# Editing a minibinder against a Streptomyces F5/8 type C domain-containing protein

The target is an F5/8 type C domain-containing protein from Streptomyces.

Target sequence: MAGTPEVRALVPWFGDEPAATLDLKHGETDAEIGGEPQRVAARLAGRRPVEVKGKLTAKAPKGIEVRVPKQTTVPRGSRTEVPVDITVPKDTPAGEYEVPLTFGGQESTLTVRAFPRTGGPDLARTAKASSSGDETPDFPASAAGDGDPETRWSSPVEDGAWWQTELEKPVRLGQVVLSWQDAYASRYRIQVSADGRVWRTAATVTEGRGGRESVRMDAKDTRFVRVQGERRATEYGYSLWSVEAYAVADD

Starting binder sequence: MRRRRRRGEPLTAEDNRLLNRYIRQYRNSETPEGRQMAQLLQQFQASTDPDEQYALYQQARALAAVVSPNDNVLFQRLEDRLFGRRYRQ

A model of the two together, with the target as the first chain:
């Protein structure tokens, strides 16, 4: 512990406090194998009354390419975002990869989740949609899967409301793209099932922002896809202009 | 006075895109209230008079309680942009 007042001259005023702190806005990022470089932000916050210069370094594991700036300056008492560009080369196996980042002795780890490419048609277009209930008959479950961006499904005011669809045949599901109306879910899950009875979570979204959201997964033997609401972002129910579903591409 | 004139600005392209989506949905509604909503939104979209727009907005908002309460979030988004503090309070 810091000692008595007379020890202050022997113990620096700043003690063990770092010159800057390092954190990640999001500790995980999803990346497509063989895809374009994507950018995440590392955030640096200055803790000293002078500017801090240094290099954010990344220890990229085999199979992940990481590009960072050669030098970063954090203005005194300020915050700076540092771009971290991630590329997953074509031959990298699917899975999770940890990328330790360091700046000035501070460490934070980015998890890169590498997913296989998706392709083919929107599977929801030929699927049979249903829901936990519709707000009115004008906005049925089928309106979210019909490929018409001008129609929508709307739910009652219930956190646990859901929308689902039964695909024509089992697939390896790789992606669900949601186009939310302003009545959206701030937290929801994508659940999958082979038989419509036993469900598992393929992905969880904890910070839904509405609008168009792409959710990646790798869910084998998927015949049913459910958007399971958990928390409404507004005082209203859920409303979806569209839900699209894409299979993992066969290479 | 200046504040009132500020809120008389034309609808943005984004506003019109959203309104067109709602109008199309309601135009073929199975209920009279849904079809009435389409008409109100069309009148709202066509109006250039801020006081008329506000009156139509209030009618559309009241009707939303019957046809789709979820649509009130649209009106909440537009309210600050179009009508200002005077109309909201």

All structures and binding outcomes described here are computed predictions, not measurements.

## 1. Phenylalanine in place of Leu74

Leu74, in the binder's fourth helix, makes no consistent contact with the target. With phenylalanine there, the modelled interface improves, and the edit is carried forward. The ring rests against the target's Asp182, probably bridging a gap that leucine cannot span.

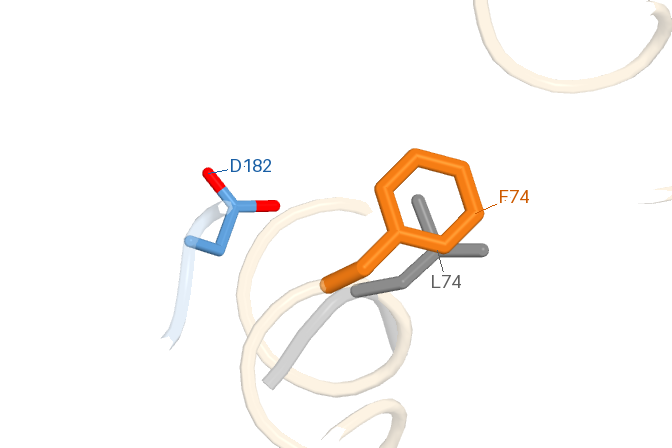
Phenylalanine (orange) in place of Leu74 (gray), with the target's Asp182 (blue). These views use one predicted model apiece and draw its polar contacts as dashes; the description keeps to bonds found in a majority of the models.

## 2. Glutamate in place of Asp71

In the same helix, Asp71 forms a salt bridge with the target's Arg152 and a hydrogen bond with its Gln181. The modelled interface deteriorates relative to the best design so far, so aspartate stays. Glutamate keeps the salt bridge but loses the hydrogen bond, suggesting that its extra methylene puts the carboxylate out of position to serve both partners.

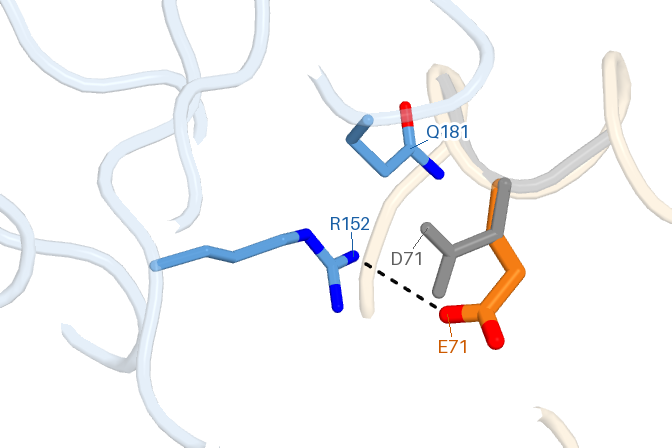
Glutamate in place of Asp71, with target residues Arg152 and Gln181.

## 3. Histidine in place of Asn70

The binder's Asn70, early in helix 4, lies against target residues Glu135, Ala183 and Gly237. It hydrogen-bonds to the backbone of Ser155, Gly237 and Tyr238, and through its own backbone to Glu135. Histidine makes the modelled interface deteriorate and is dropped.

The ring adds contacts, including a hydrogen bond to the target's Ser239, but the bonds to Glu135 and Tyr238 disappear. Extra packing apparently cannot replace the fit of a small amide.

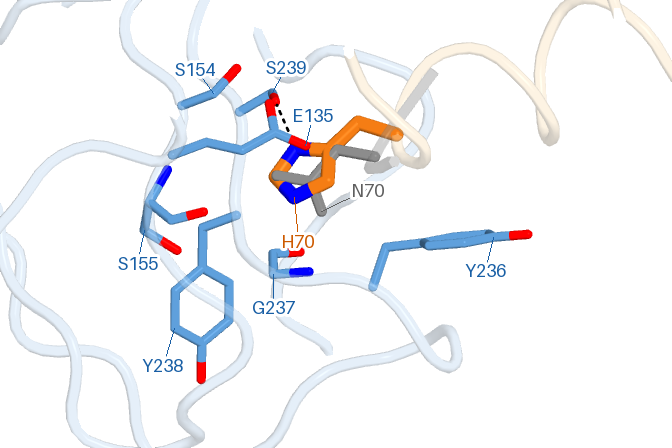
Histidine in place of Asn70, with target residues including Glu135, Ser155, Gly237, Tyr238 and Ser239.

## 4. Tyrosine in place of Arg21

From the binder's first helix, Arg21 hydrogen-bonds to the target backbone at Pro149 and leans on Trp241. The modelled interface deteriorates with this edit, and arginine is retained. Tyrosine touches the target's Glu150 and Trp241 but misses the backbone bond. Losing that bond, or the positive charge near Glu150, is the likely cost.

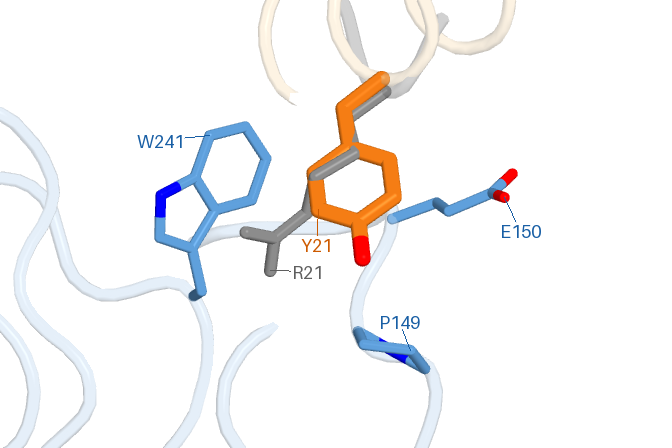
Tyrosine in place of Arg21, with target residues Pro149, Glu150 and Trp241.

## 5. Proline in place of Asn70

This trial returns to the binder's Asn70, with its hydrogen bonds to Glu135 and the target backbone. Proline is set aside because the modelled interface deteriorates. It touches the target's Glu135, Ala183 and Tyr236 without any hydrogen bonds, and nearby binder residues lose contacts. Lacking both a backbone NH and a polar side chain, proline presumably cannot anchor this end of the helix.

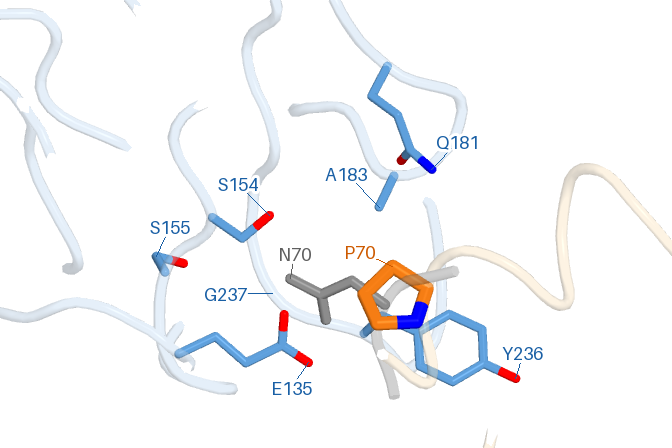
Proline in place of Asn70, with target residues including Glu135, Ser155, Ala183, Tyr236 and Gly237.

## 6. Lysine in place of Tyr22

Tyr22, in binder helix 1, sits against the target's Arg152 and Trp241 and hydrogen-bonds to its Gln181. Here the modelled interface deteriorates, so tyrosine remains. Lysine gives up those contacts and brings a positive charge close to Arg152, which probably repels it.

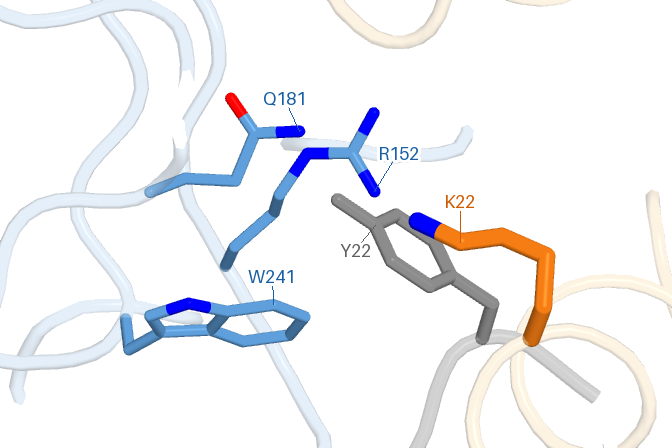
Lysine in place of Tyr22, with target residues Arg152, Gln181 and Trp241.

## 7. Lysine in place of Arg24

Also in helix 1, the binder's Arg24 lies along the target's Glu150 and forms a salt bridge with it. The modelled interface is essentially unchanged, and the edit is not adopted. Lysine still touches Glu150 but makes no salt bridge, which suggests that this particular pairing contributes little.

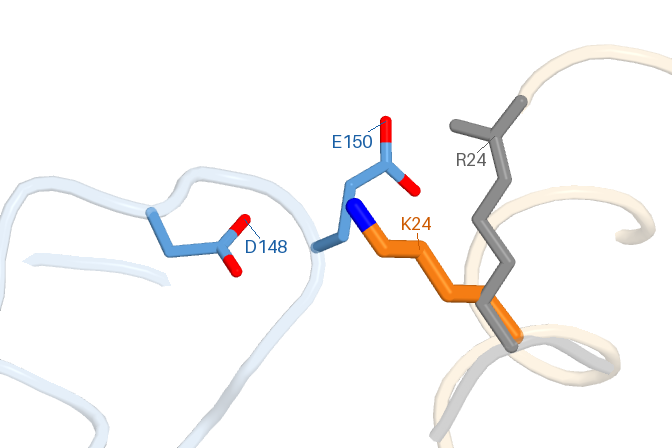
Lysine in place of Arg24, with target residues Asp148 and Glu150.

## 8. Leucine in place of Tyr22

The binder's Tyr22 again starts in contact with target residues Arg152, Gln181 and Trp241. With leucine the modelled interface holds steady, and the best design so far keeps tyrosine. Leucine only grazes Arg152, so the aromatic contacts appear dispensable. By inference, lysine's cost at this position comes more from its charge than from the missing ring.

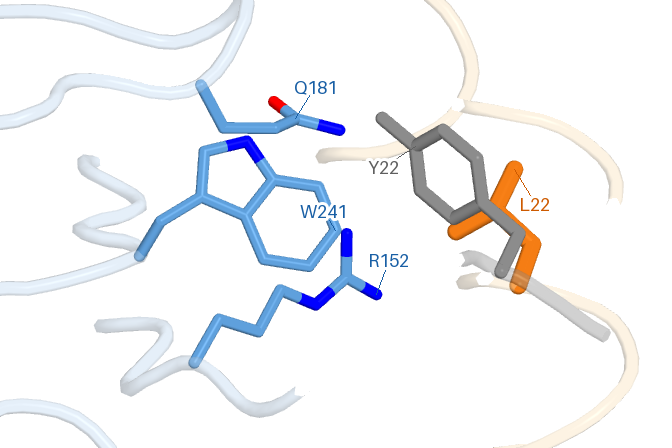
Leucine in place of Tyr22, with target residues Arg152, Gln181 and Trp241.

## 9. Tryptophan in place of Asp71

A large aromatic side chain replaces the binder carboxylate that links the target's Arg152 and Gln181. The modelled interface deteriorates sharply, and the edit is discarded. The binder can no longer be placed reliably, so new contacts cannot be described. Lost charge pairing and excess bulk are both plausible causes at a position where even glutamate is disfavored.

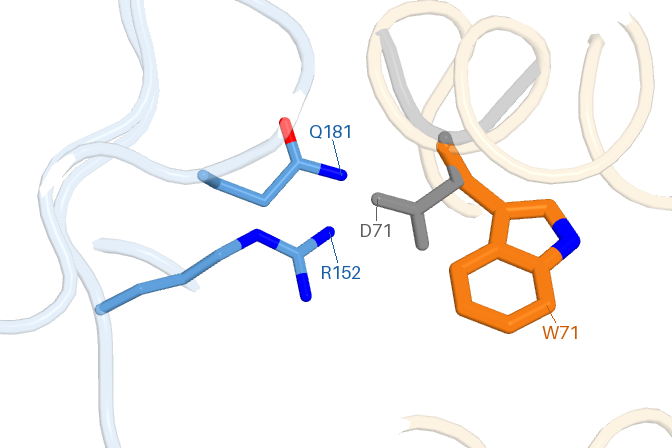
Tryptophan in place of Asp71, with target residues Arg152 and Gln181.

## 10. Tyrosine in place of Ser29

Ser29, in the loop after binder helix 1, hydrogen-bonds to the target's Asp138. The edit causes the modelled interface to deteriorate and is not kept. Tyrosine lies against the target's Asp138 and Phe139 without that bond, while the binder's Tyr26 loses touch with Phe139. The new ring may be displacing a useful neighbor as well as removing a polar contact.

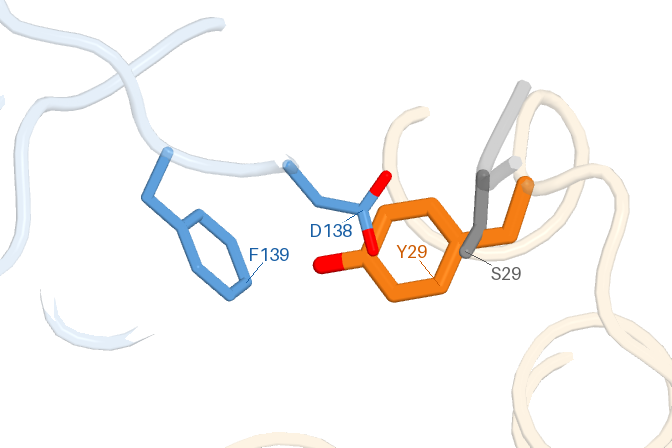
Tyrosine in place of Ser29, with target residues Asp138 and Phe139.

## 11. Tyrosine in place of Gln25

In binder helix 1, Gln25 touches the target's Phe139 and Arg152 and hydrogen-bonds to the latter. With tyrosine the modelled interface deteriorates severely, so the edit is rejected. The predicted arrangement is too uncertain to yield contacts, though a rigid ring may simply be too large for this space.

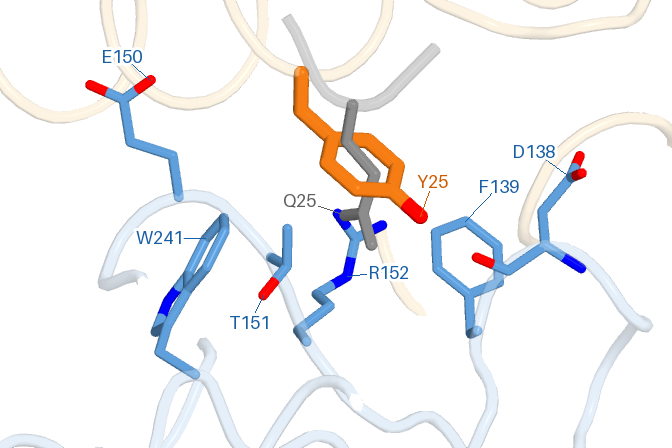
Tyrosine in place of Gln25, with target residues including Phe139, Glu150, Arg152 and Trp241.

## 12. Asparagine in place of Gln25

This edit shortens the same binder side chain, which meets the target's Phe139 and Arg152, by one methylene. The modelled interface improves, and asparagine joins the best design so far. It keeps the Phe139 contact and the hydrogen bond to Arg152, touches the target's Trp241, and gains a hydrogen bond to the backbone of Glu150. The shorter amide seems better placed to reach both polar partners.

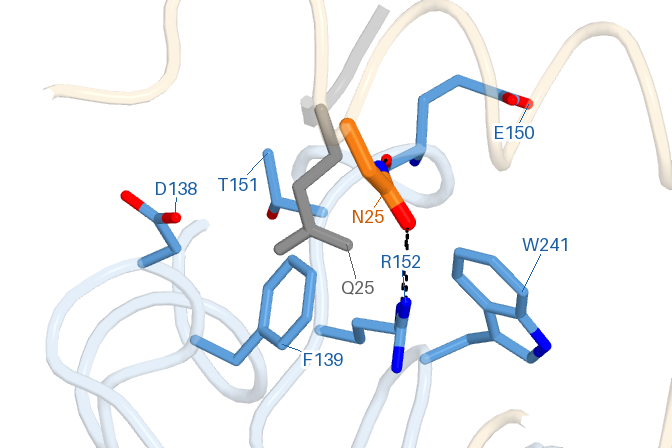
Asparagine in place of Gln25, with target residues including Phe139, Glu150, Arg152 and Trp241.

## 13. Proline in place of Ser29

The binder's Ser29 still hydrogen-bonds to the target's Asp138. On changing to proline, the modelled interface deteriorates, and serine stays. Proline touches Asp138 without bonding to it, and the binder's Arg21 loses a salt bridge to the target's Glu150. Both replacements for serine sacrifice the Asp138 bond, making that a likely shared cause.

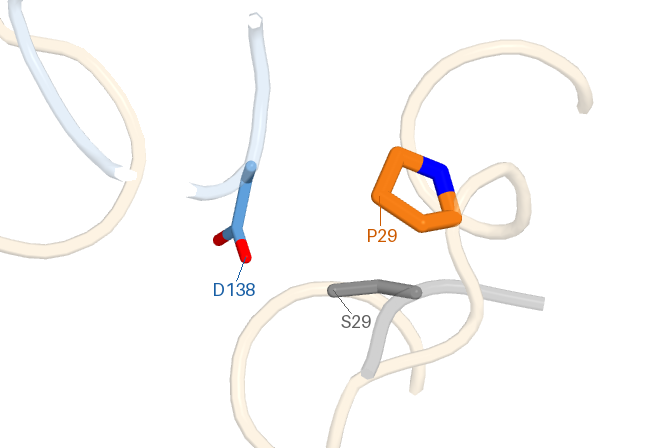
Proline in place of Ser29, with the target's Asp138 and the old binder laid onto the new pose.

## 14. Alanine in place of Val73

Val73, in binder helix 4, nestles against target residues Asp182, Ala183, Thr234 and Tyr236. Alanine improves the modelled interface and is carried forward. It retains all these contacts except Thr234, so the contacts alone do not explain the gain. A smaller side chain may let the helix settle more comfortably against the target's loops.

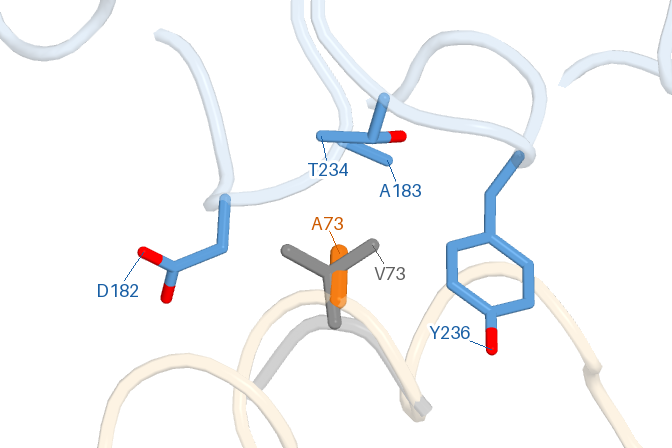
Alanine in place of Val73, with target residues Asp182, Ala183, Thr234 and Tyr236.

## 15. Aspartate in place of Gln76

Further along that helix, Gln76 hydrogen-bonds to the target's Glu235 and Tyr236 and rests against the tyrosine. Aspartate leaves the modelled interface about level, so glutamine is retained. The Tyr236 interactions survive, while the bond to Glu235 gives way to neighboring negative charges. The contacts do not show why this is tolerated.

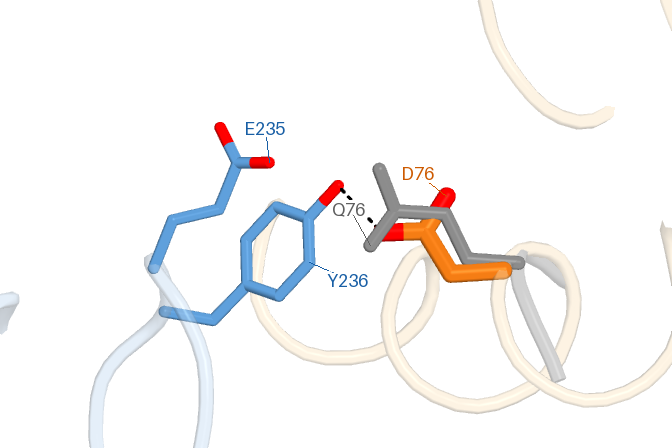
Aspartate in place of Gln76, with target residues Glu235 and Tyr236.

## 16. Isoleucine in place of Ala73

The binder's Ala73 touches target residues Asp182, Ala183 and Tyr236. The modelled interface deteriorates with isoleucine, leaving alanine in place. Isoleucine regains the target's Thr234, but the binder's Phe74 loses contact with Asp182. Taken with the valine result, this suggests that branched bulk here hinders the seating of the helix.

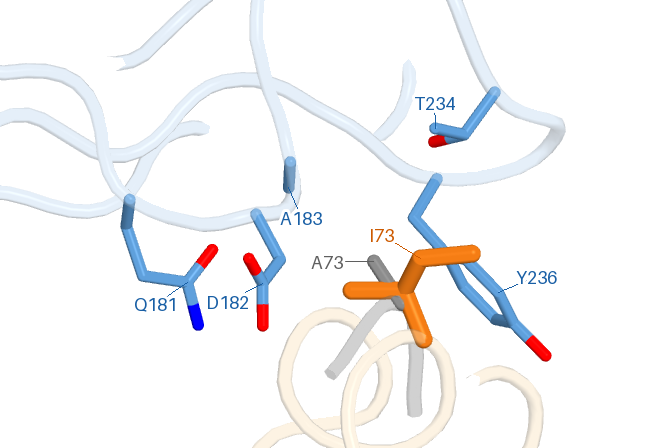
Isoleucine in place of Ala73, with target residues Gln181, Asp182, Ala183, Thr234 and Tyr236.

## 17. Leucine in place of Phe75

Phe75, in binder helix 4, has no lasting contact with the target. The modelled interface shows no clear change, and the edit is not taken up. Leucine makes no persistent contact either, as expected for a position outside the binding surface.

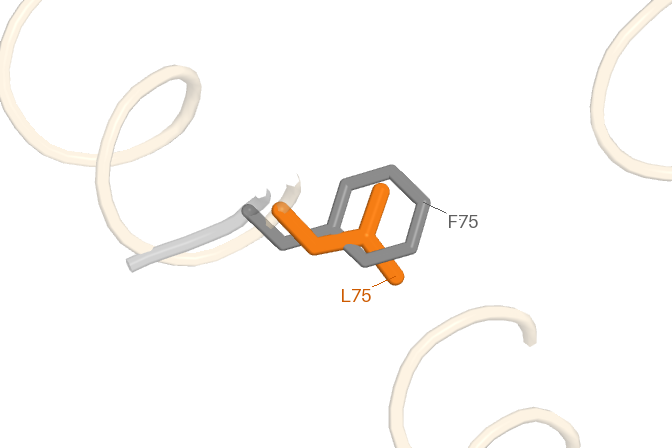
Leucine in place of Phe75, with no target residue near enough to be drawn.

## The final design

The best design overall has asparagine in place of Gln25, alanine in place of Val73 and phenylalanine in place of Leu74. Its modelled interface improves greatly on that of the starting design and is predicted with confidence.

Final binder sequence: MRRRRRRGEPLTAEDNRLLNRYIRNYRNSETPEGRQMAQLLQQFQASTDPDEQYALYQQARALAAVVSPNDNAFFQRLEDRLFGRRYRQ

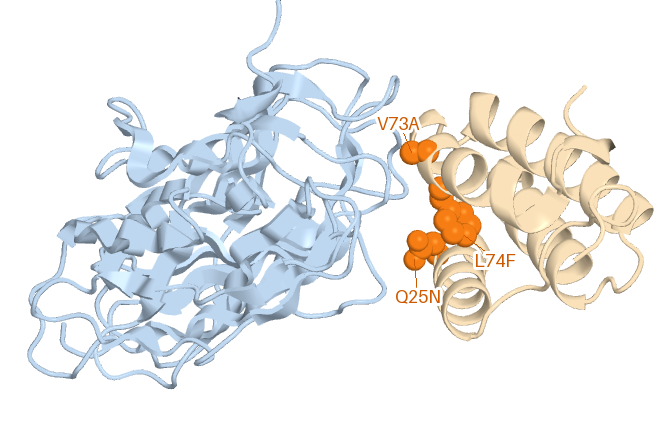
The final complex, with the target in pale blue, the binder in pale orange and the side chains that differ from the start as orange spheres.

## What this target wants from a binder

The predictions favor short polar side chains at the binder positions that appear to carry the interface. Asn70 bonds to the target backbone, Asp71 joins the target's Arg152 and Gln181, Asn25 links Arg152 to the Glu150 backbone, and Ser29 meets Asp138. Arginine is preferred to tyrosine at binder position 21, where it reaches the target's Pro149 backbone and Glu150. Beside the target's Asp182, the favored pairing is a small alanine at binder position 73 with an aromatic ring at 74.

The predictions disfavor aromatic rings at binder positions 25, 29, 70 and 71, proline at 29 or 70, a longer acid at 71, branched bulk at 73, and a positive charge at 22. They tolerate leucine at 22 or 75, lysine at 24 and aspartate at 76. On this largely polar surface, they tend to reward well-placed hydrogen bonds and a matching side-chain length over extra contact alone.